The target was a MarR family winged helix-turn-helix transcriptional regulator from Vibrio, possibly a single domain of it: MSNLTQVIDRFYHDMAINDLRIMNGSLEQSKLSYHSILYLDIIMAYPGKYTASEIADLLMVARPAVTQKLNALEKLDLIKKVQCCNDKRKHYLYPNLETFPEKSQYNQTDNCVEAKLKEVYSQSELDKFCEILGFVGKLYKKIN

The starting binder was a nanobody (VHH): EVQLVESGGGLVQAGGSLRLSCVASGINIANDYLAWYRQPPGNERDWVATIDDDDTQYADSVKGRFTVSRDNAKNTLYLQMNSLEPEDTATYYCWDYDKRIWGQGTLVTVSS

The two are predicted to dock like this:
């Protein structure tokens, strides 16, 4: 008998462990925190969409904490800040055009997971799983 | 083969209109979080508009002039561009956040 809340909670913790394993020693000259990697992932998903203030509002985090994280990423050349032509006080956040090593390892891990799932489950089962998981993701994004 | 293909770009005079299409093949983009981006010559790829179900968001530079929409039955994302300005000249790309794929791009040139 499955408890959906417990399953979702365990999945989140397993994913966080995977993230930390991938990040530990991936960058030559820095030790990025898990939170810094999440900031980078947002910027890579939405290049040029957000300023630092908008990230702070989006995440409900104090602006100095966001600025500290973004400055660290910029010093590592993982992101850049580009001045808005219409408002010189606004800087939009872009990823560096180069990818970072963790992304390749995430892709390889995802491919391995997909292959294992296809060995165990039918396409119909996997299609339904994708539908349900996608819906769960949308709920988490919108409720808070 | 999985891909997003944009079309509808071209040369248009300032004040004119264009409608861009992004057709997905090999994947279903119904209910995905979708976006339009544009890359002016020699510049970064800038966010233009996002659609998530019925929720739309627009960059300040295009509000009131551009409208994003989609037709799930045709597996297609649209961008209606009105009152075009020379500053809108760019290669326009569609982006599927859920599947993390870019389209190939379609060039829009707005002449004065």
């Amino acid at each position: 008998m499955s408890n959906l809340t417990q399953v979702i909670d365990r999945f989140y913790h397993d994913m966080a462990i995977n993230d930390l394993r991938i990040m530990n020693g991936s960058l030559e000259q820095s030790k990025l925190s898990y939170h810094s990697i999440l900031y980078l992932d947002i910027i890579m998903a939405y290049p040029g969409k957000y300023t630092a203030s908008e990230i702070a509002d989006l995440l409900m985090v104090a602006r100095p904490a966001v600025t500290q994280k973004l400055n660290a990423l910029e010093k590592l050349d993982l992101i850049k800040k580009v001045q808005c032509c219409n408002d010189k006080r606004k800087h939009y956040l872009y990823p560096n055009l180069e990818t970072f090593p963790e992304k390749s390892q995430y892709n390889q891990t995802d491919n391995c997971v997909e292959a294992k799932l296809k060995e165990v489950y039918s396409q119909s089962e996997l299609d339904k799983f994708c539908e349900i998981l996608g819906f769960v993701g949308k709920l988490y994004k919108k409720i808070n | 083969e999985v891909q997003l293909v944009e079309s509808g770009g071209g040369l248009v005079q300032a004040g004119g209109s264009l409608r861009l299409s992004c057709v997905a093949s090999g994947i279903n983009i119904a209910n995905d979080y979708l976006a339009w981006y544009r890359q002016p010559p020699g510049n970064e790829r800038d966010w233009v508009a996002t659609i998530d179900d019925d929720d739309t968001q627009y960059a300040d530079s295009v509000k009131g002039r551009f409208t994003v929409s989609r037709d799930n039955a045709k597996n297609t994302l649209y961008l209606q561009m009105n009152s075009l300005e020379p500053e809108d000249t760019a290669t326009y790309y569609c982006w599927d956040y859920d599947k993390r794929i870019w389209g190939q791009g379609t060039l829009v040139t707005v002449s004065s």

The site included target residues D41, M44 and A45 on a helix, the adjoining Y46–K49 loop, strand residues K80, V82 and Y94, and a helical stretch from C130 to K142 bearing three lysines, K138, K141 and K142. Positions are numbered sequentially along each chain, without an antibody numbering scheme.

All structures, and every gain, loss or retention of binding, were computed rather than measured. Each step mutated the baseline, the best design up to that point.

## Step 1: Positions 33 and 53

For Y to F at position 33 with D to S at position 53, the predicted change in binding was a decrease. In CDR1, Y33 had rested against target Y46 and hydrogen-bonded to K49, while D53 in CDR2 had formed salt bridges with target K138 and K142. The mutations removed a hydroxyl and a negative charge, and the variant could not be placed confidently on the target. Either loss might have contributed, and the starting design remained the baseline.

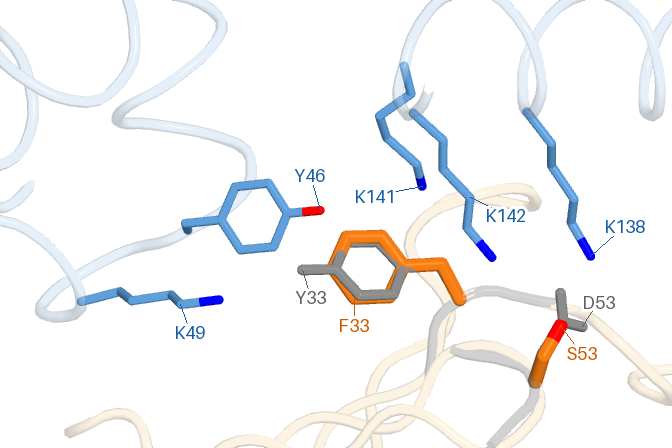
Y33F and D53S laid onto the earlier pose, with old side chains in gray, new ones in orange, and target Y46, K49, K138, K141 and K142 in blue. Here and below, any dashes link polar atoms that lie close in one sampled model; a bond that most other predictions lack is treated as absent in the text.

## Step 2: Positions 55 and 97

Relative to the baseline, D to V at position 55 with Y to F at position 97 weakened the predicted association. D55 in CDR2 had only grazed target K142, and Y97 in CDR3 had lain against target A45 and Y46. The pair gave no reliable pose and was dropped. Valine removed an acid near a lysine and phenylalanine removed a hydroxyl, but their effects could not be separated.

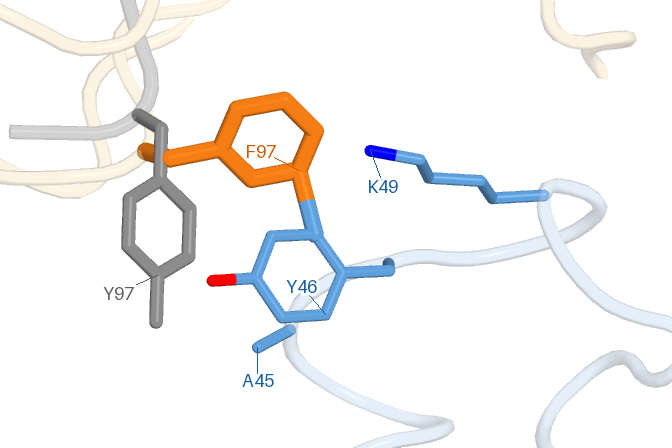
Y97F with target A45, Y46 and K49.

## Step 3: Position 31

Changing N to V at position 31 appeared to leave the modelled affinity lower. N31 in CDR1 had been linked to target K138 by a backbone hydrogen bond, and the variant had no well-defined binding mode. Since such a bond need not depend on the side chain, the contact did not fully explain the result. A branched, nonpolar residue may have suited the loop or its charged surroundings poorly. N31 was kept.

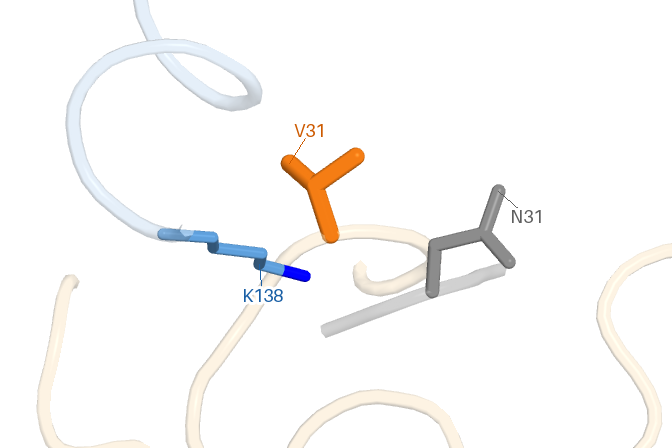
N31V with target K138.

## Step 4: Position 52

In the variant with D to Y at position 52, the computed interaction was weakened. D52 in CDR2 had formed a salt bridge with target K141. Tyrosine replaced that compact acid with a large neutral ring, and the binder's placement became uncertain. Lost charge pairing was a plausible cause, perhaps compounded by bulk. The baseline stood.

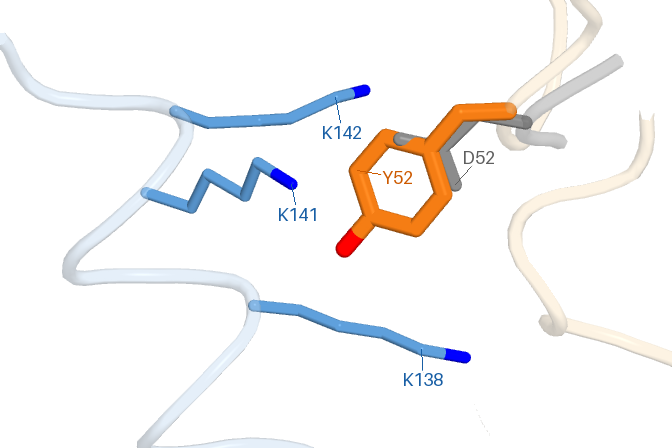
D52Y with target K138, K141 and K142.

## Step 5: Positions 33 and 97

The expected effect on affinity of Y to F at position 33 with Y to G at position 97 was detrimental. Phenylalanine could not make Y33's hydrogen bond to target K49, and glycine removed the ring that had covered target A45 and Y46 while probably loosening CDR3. No dependable pose emerged to show which change mattered, and neither was retained.

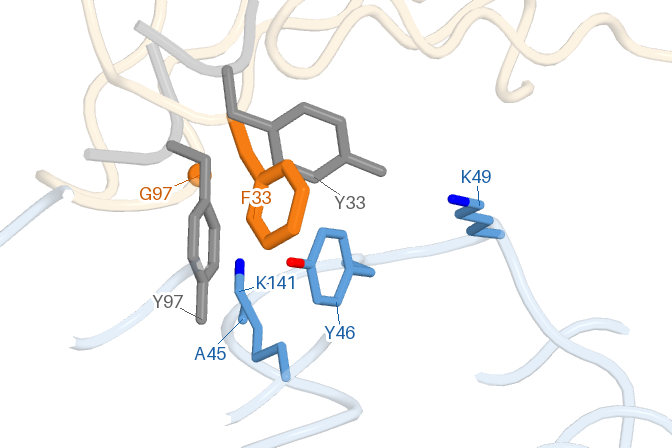
Y33F and Y97G with target A45, Y46, K49 and K141.

## Step 6: Positions 52 and 100

Following D to E at position 52 and R to H at position 100, predicted affinity turned out lower. Glutamate kept the charge that had paired with target K141 but extended it by one carbon. Histidine, shorter than arginine and mostly neutral, was unlikely to reproduce the salt bridge from R100 in CDR3 to target D41. The complex was poorly defined, leaving the fault unassigned, and the pair was discarded.

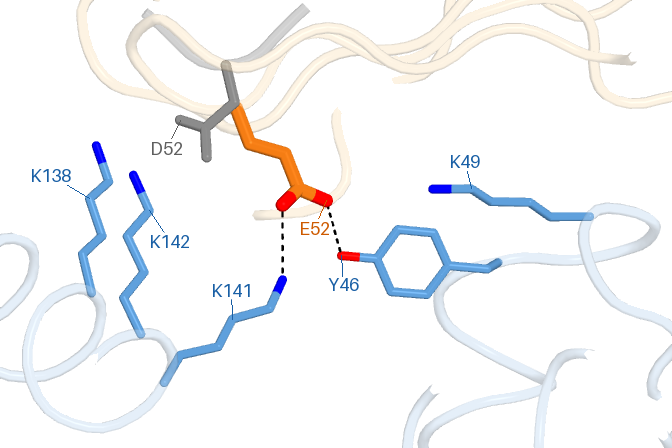
D52E with target Y46, K49, K138, K141 and K142.

## Step 7: Position 52

For D to G at position 52, the computed change in binding was a decrease. Without a side chain there could be no salt bridge to target K141, and no convincing pose was found. Since both a large and a minimal neutral residue had now fared worse alone, the missing carboxylate seemed a likelier common cause than crowding. D52 stayed.

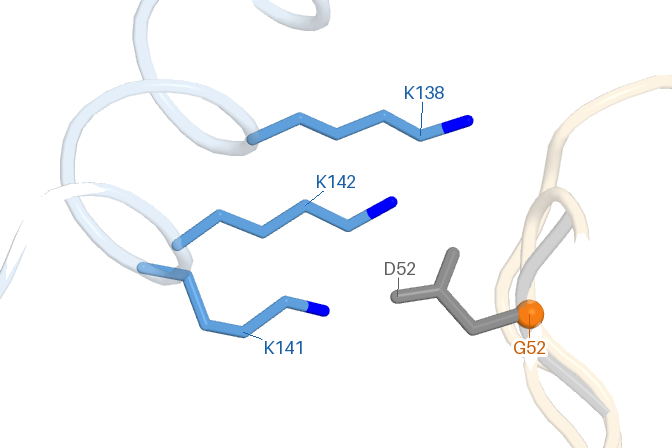
D52G laid onto the earlier pose, with target K138, K141 and K142.

## Step 8: Positions 52 and 55

Compared with the baseline, D to A at position 52 with D to N at position 55 weakened the modelled association. Together they stripped two negative charges from CDR2, one paired with target K141 and the other at the fringe of K142. The variant had no trustworthy placement and was set aside. This agreed with a need for acids opposite the lysines, although it did not test D55 independently.

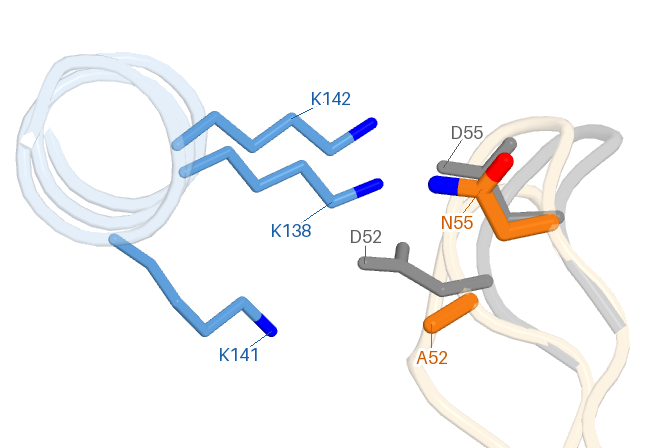
D52A and D55N laid onto the earlier pose, with target K138, K141 and K142.

## Step 9: Position 100

It seemed that R to Y at position 100 left predicted affinity lower. R100 had bridged to target D41 but also sat near the like charge of target K103. Tyrosine removed both the attraction and the possible repulsion, and the pose became uncertain. The salt bridge was presumably worth more than the repulsion cost, a reading that also fitted the histidine variant. The starting design was still the baseline.

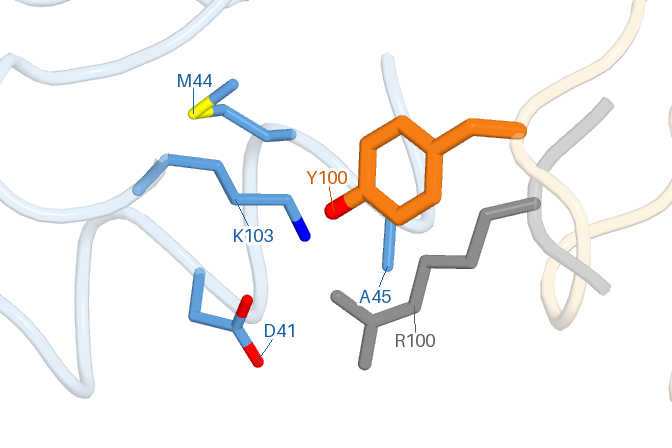
R100Y with target D41, M44, A45 and K103.

## Step 10: Position 33

In the variant with Y to E at position 33, the predicted interaction was strengthened. E33 gave up the hydrogen bond to target K49, but it still lay against Y46, now hydrogen-bonded to it, and formed a salt bridge with K141. Elsewhere, binder R100 gained packing against target A45.

The position thus did not require an aromatic ring. Glutamate probably suited it because its methylene groups could touch Y46 while its carboxylate engaged two polar partners, which phenylalanine could not do. This variant became the baseline.

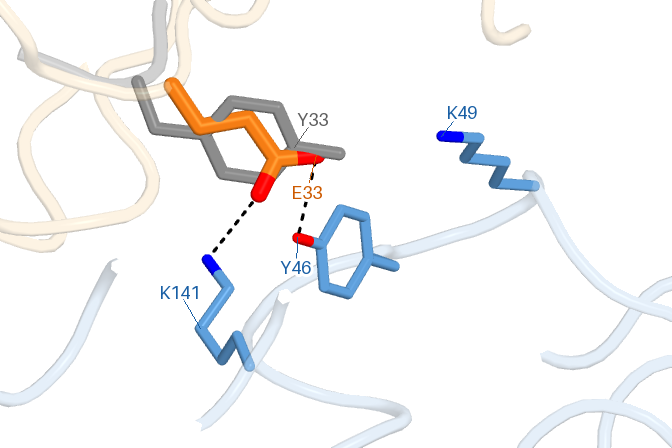
Y33E with target Y46, K49 and K141.

## Step 11: Positions 53 and 98

The expected effect on affinity of D to R at position 53 with D to N at position 98 was beneficial. D53 had packed against target K138 and formed salt bridges with K138 and K142. R53 lost those bridges but kept the packing, reached F135 and hydrogen-bonded to the backbone of E131. Binder D52 gained packing and a backbone hydrogen bond with target K138, and framework E44 gained contact with target V82.

Arginine's length may have repaid the lost charge pairs by spanning more of the helix, something serine could not offer. Position 98 in CDR3 made no lasting target contact as either residue, but an indirect contribution could not be excluded. Both mutations entered the baseline.

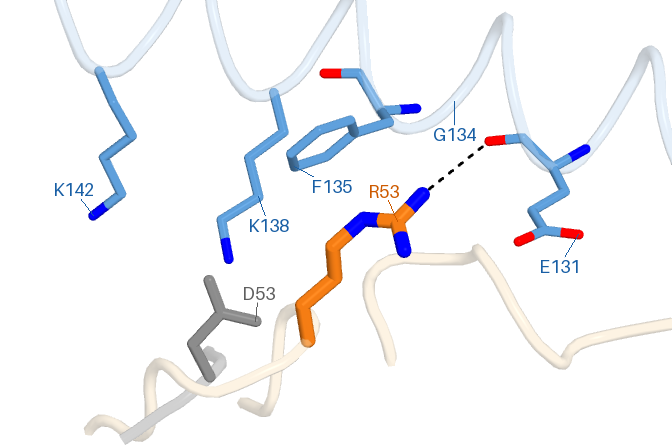
D53R with target E131, G134, F135, K138 and K142.

## Step 12: Positions 52 and 97

After D to N at position 52 and Y to F at position 97, computed affinity turned out far lower. D52 had by now engaged both target K138 and K141, and Y97 still rested on A45 and Y46. Both replacements nearly preserved shape, yet no credible pose remained. Losing the charge at 52 fitted the earlier results, but F97 had also appeared in a poorer variant, so neither could be singled out. Both were rejected.

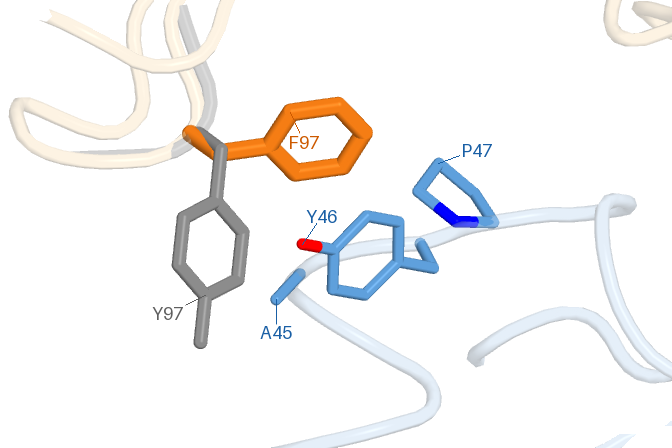
Y97F laid onto the earlier pose, with target A45, Y46 and P47.

## Step 13: Positions 31 and 57

For N to D at position 31 with Q to W at position 57, the predicted change in binding was a decrease. In this baseline N31 lay against target E131, whereas D31 scarcely reached it, perhaps because the two acids repelled. In CDR2, Q57 had hydrogen-bonded to target K49, and W57 found no stable contact in its place. Either loss could have accounted for the decline, and the baseline was unchanged.

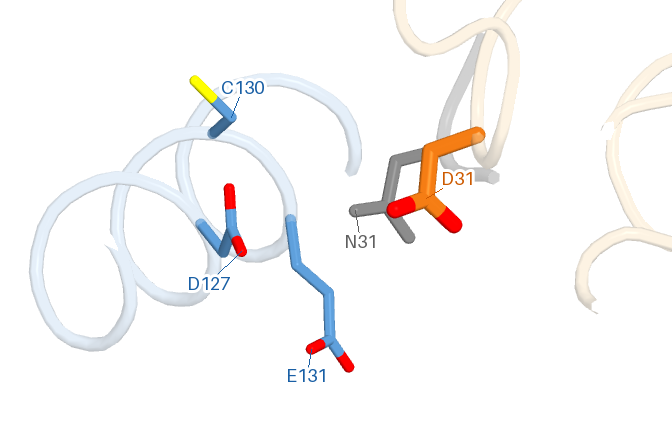
N31D with target D127, C130 and E131.

## Step 14: Position 97

Relative to the baseline, Y to S at position 97 greatly strengthened the predicted association. The ring's packing against target A45 and Y46 gave way to a hydrogen bond between S97 and the backbone of A45, and binder R100 gained packing against target M44.

A small polar residue may have let CDR3 settle closer to the helix. Phenylalanine had kept the bulk and glycine had offered no hydroxyl, though both were tested only alongside other mutations. S97 was carried forward.

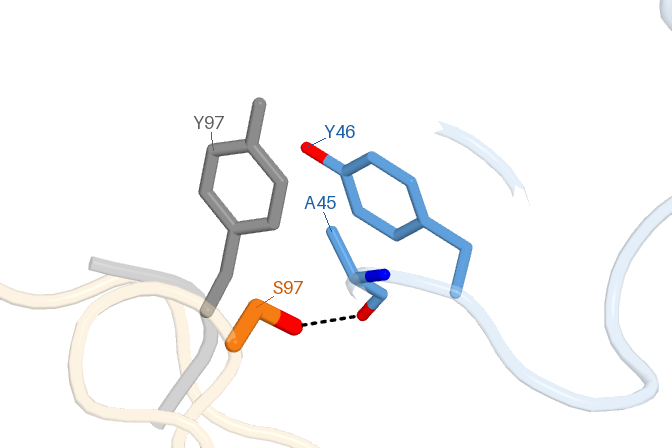
Y97S with target A45 and Y46.

## Step 15: Position 50

Changing T to G at position 50 appeared to leave the modelled affinity about where it was. T50 in CDR2 had only brushed target K49, and G50 made no persistent contact. The side chain apparently contributed little, and with no clear gain, T50 was retained.

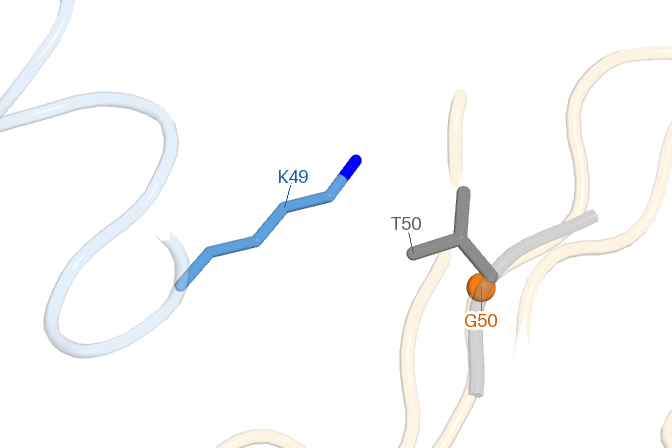
T50G with target K49.

## What the predictions favored

The best design came from step 14 and carried Y to E at position 33, D to R at 53, Y to S at 97 and D to N at 98. It had a confidently modelled interface and was predicted to bind far better than the starting design.

Its sequence was: EVQLVESGGGLVQAGGSLRLSCVASGINIANDELAWYRQPPGNERDWVATIDRDDTQYADSVKGRFTVSRDNAKNTLYLQMNSLEPEDTATYYCWDSNKRIWGQGTLVTVSS

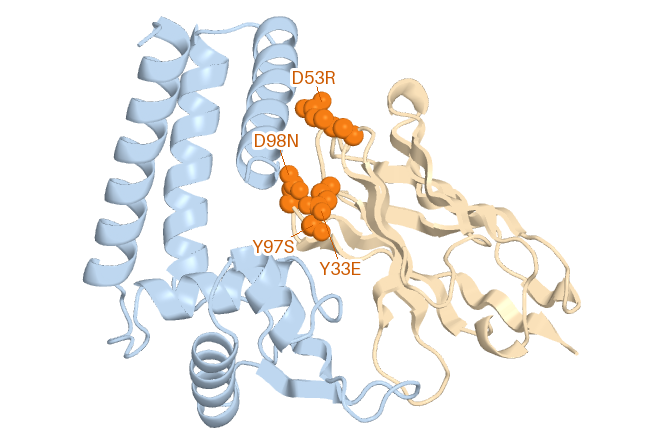
The final complex, with the target in pale blue, the binder in pale orange and side chains that differ from the start as orange spheres.

Opposite the target's lysine-rich helix, the predictions favored well-placed acids: binder E33 and D52 paired with K141, and D55 ended up bridging K138 and K142. Position 53 accommodated a long arginine reaching target F135 and the E131 backbone, although it was only tested together with N98. Near target D41, M44 and A45, they favored a small hydrogen-bonding side chain at binder position 97 and a long, positive one at 100.

Around the target's loop, binder Y37, W95 and W102 supplied aromatic packing against P47, while W47 and Q57 met K49. Binder E44, R45 and D46 held the strand residues K80, V82 and Y94. Apart from Q57, these were never mutated, so their importance was inferred from contacts alone.

The predictions argued against removing the charge at binder position 52 or 100, placing valine at 31, or keeping a bulky ring at 97. Less certainly, they disfavored phenylalanine at 33, an acid at 31 beside target E131, and tryptophan in place of the polar Q57.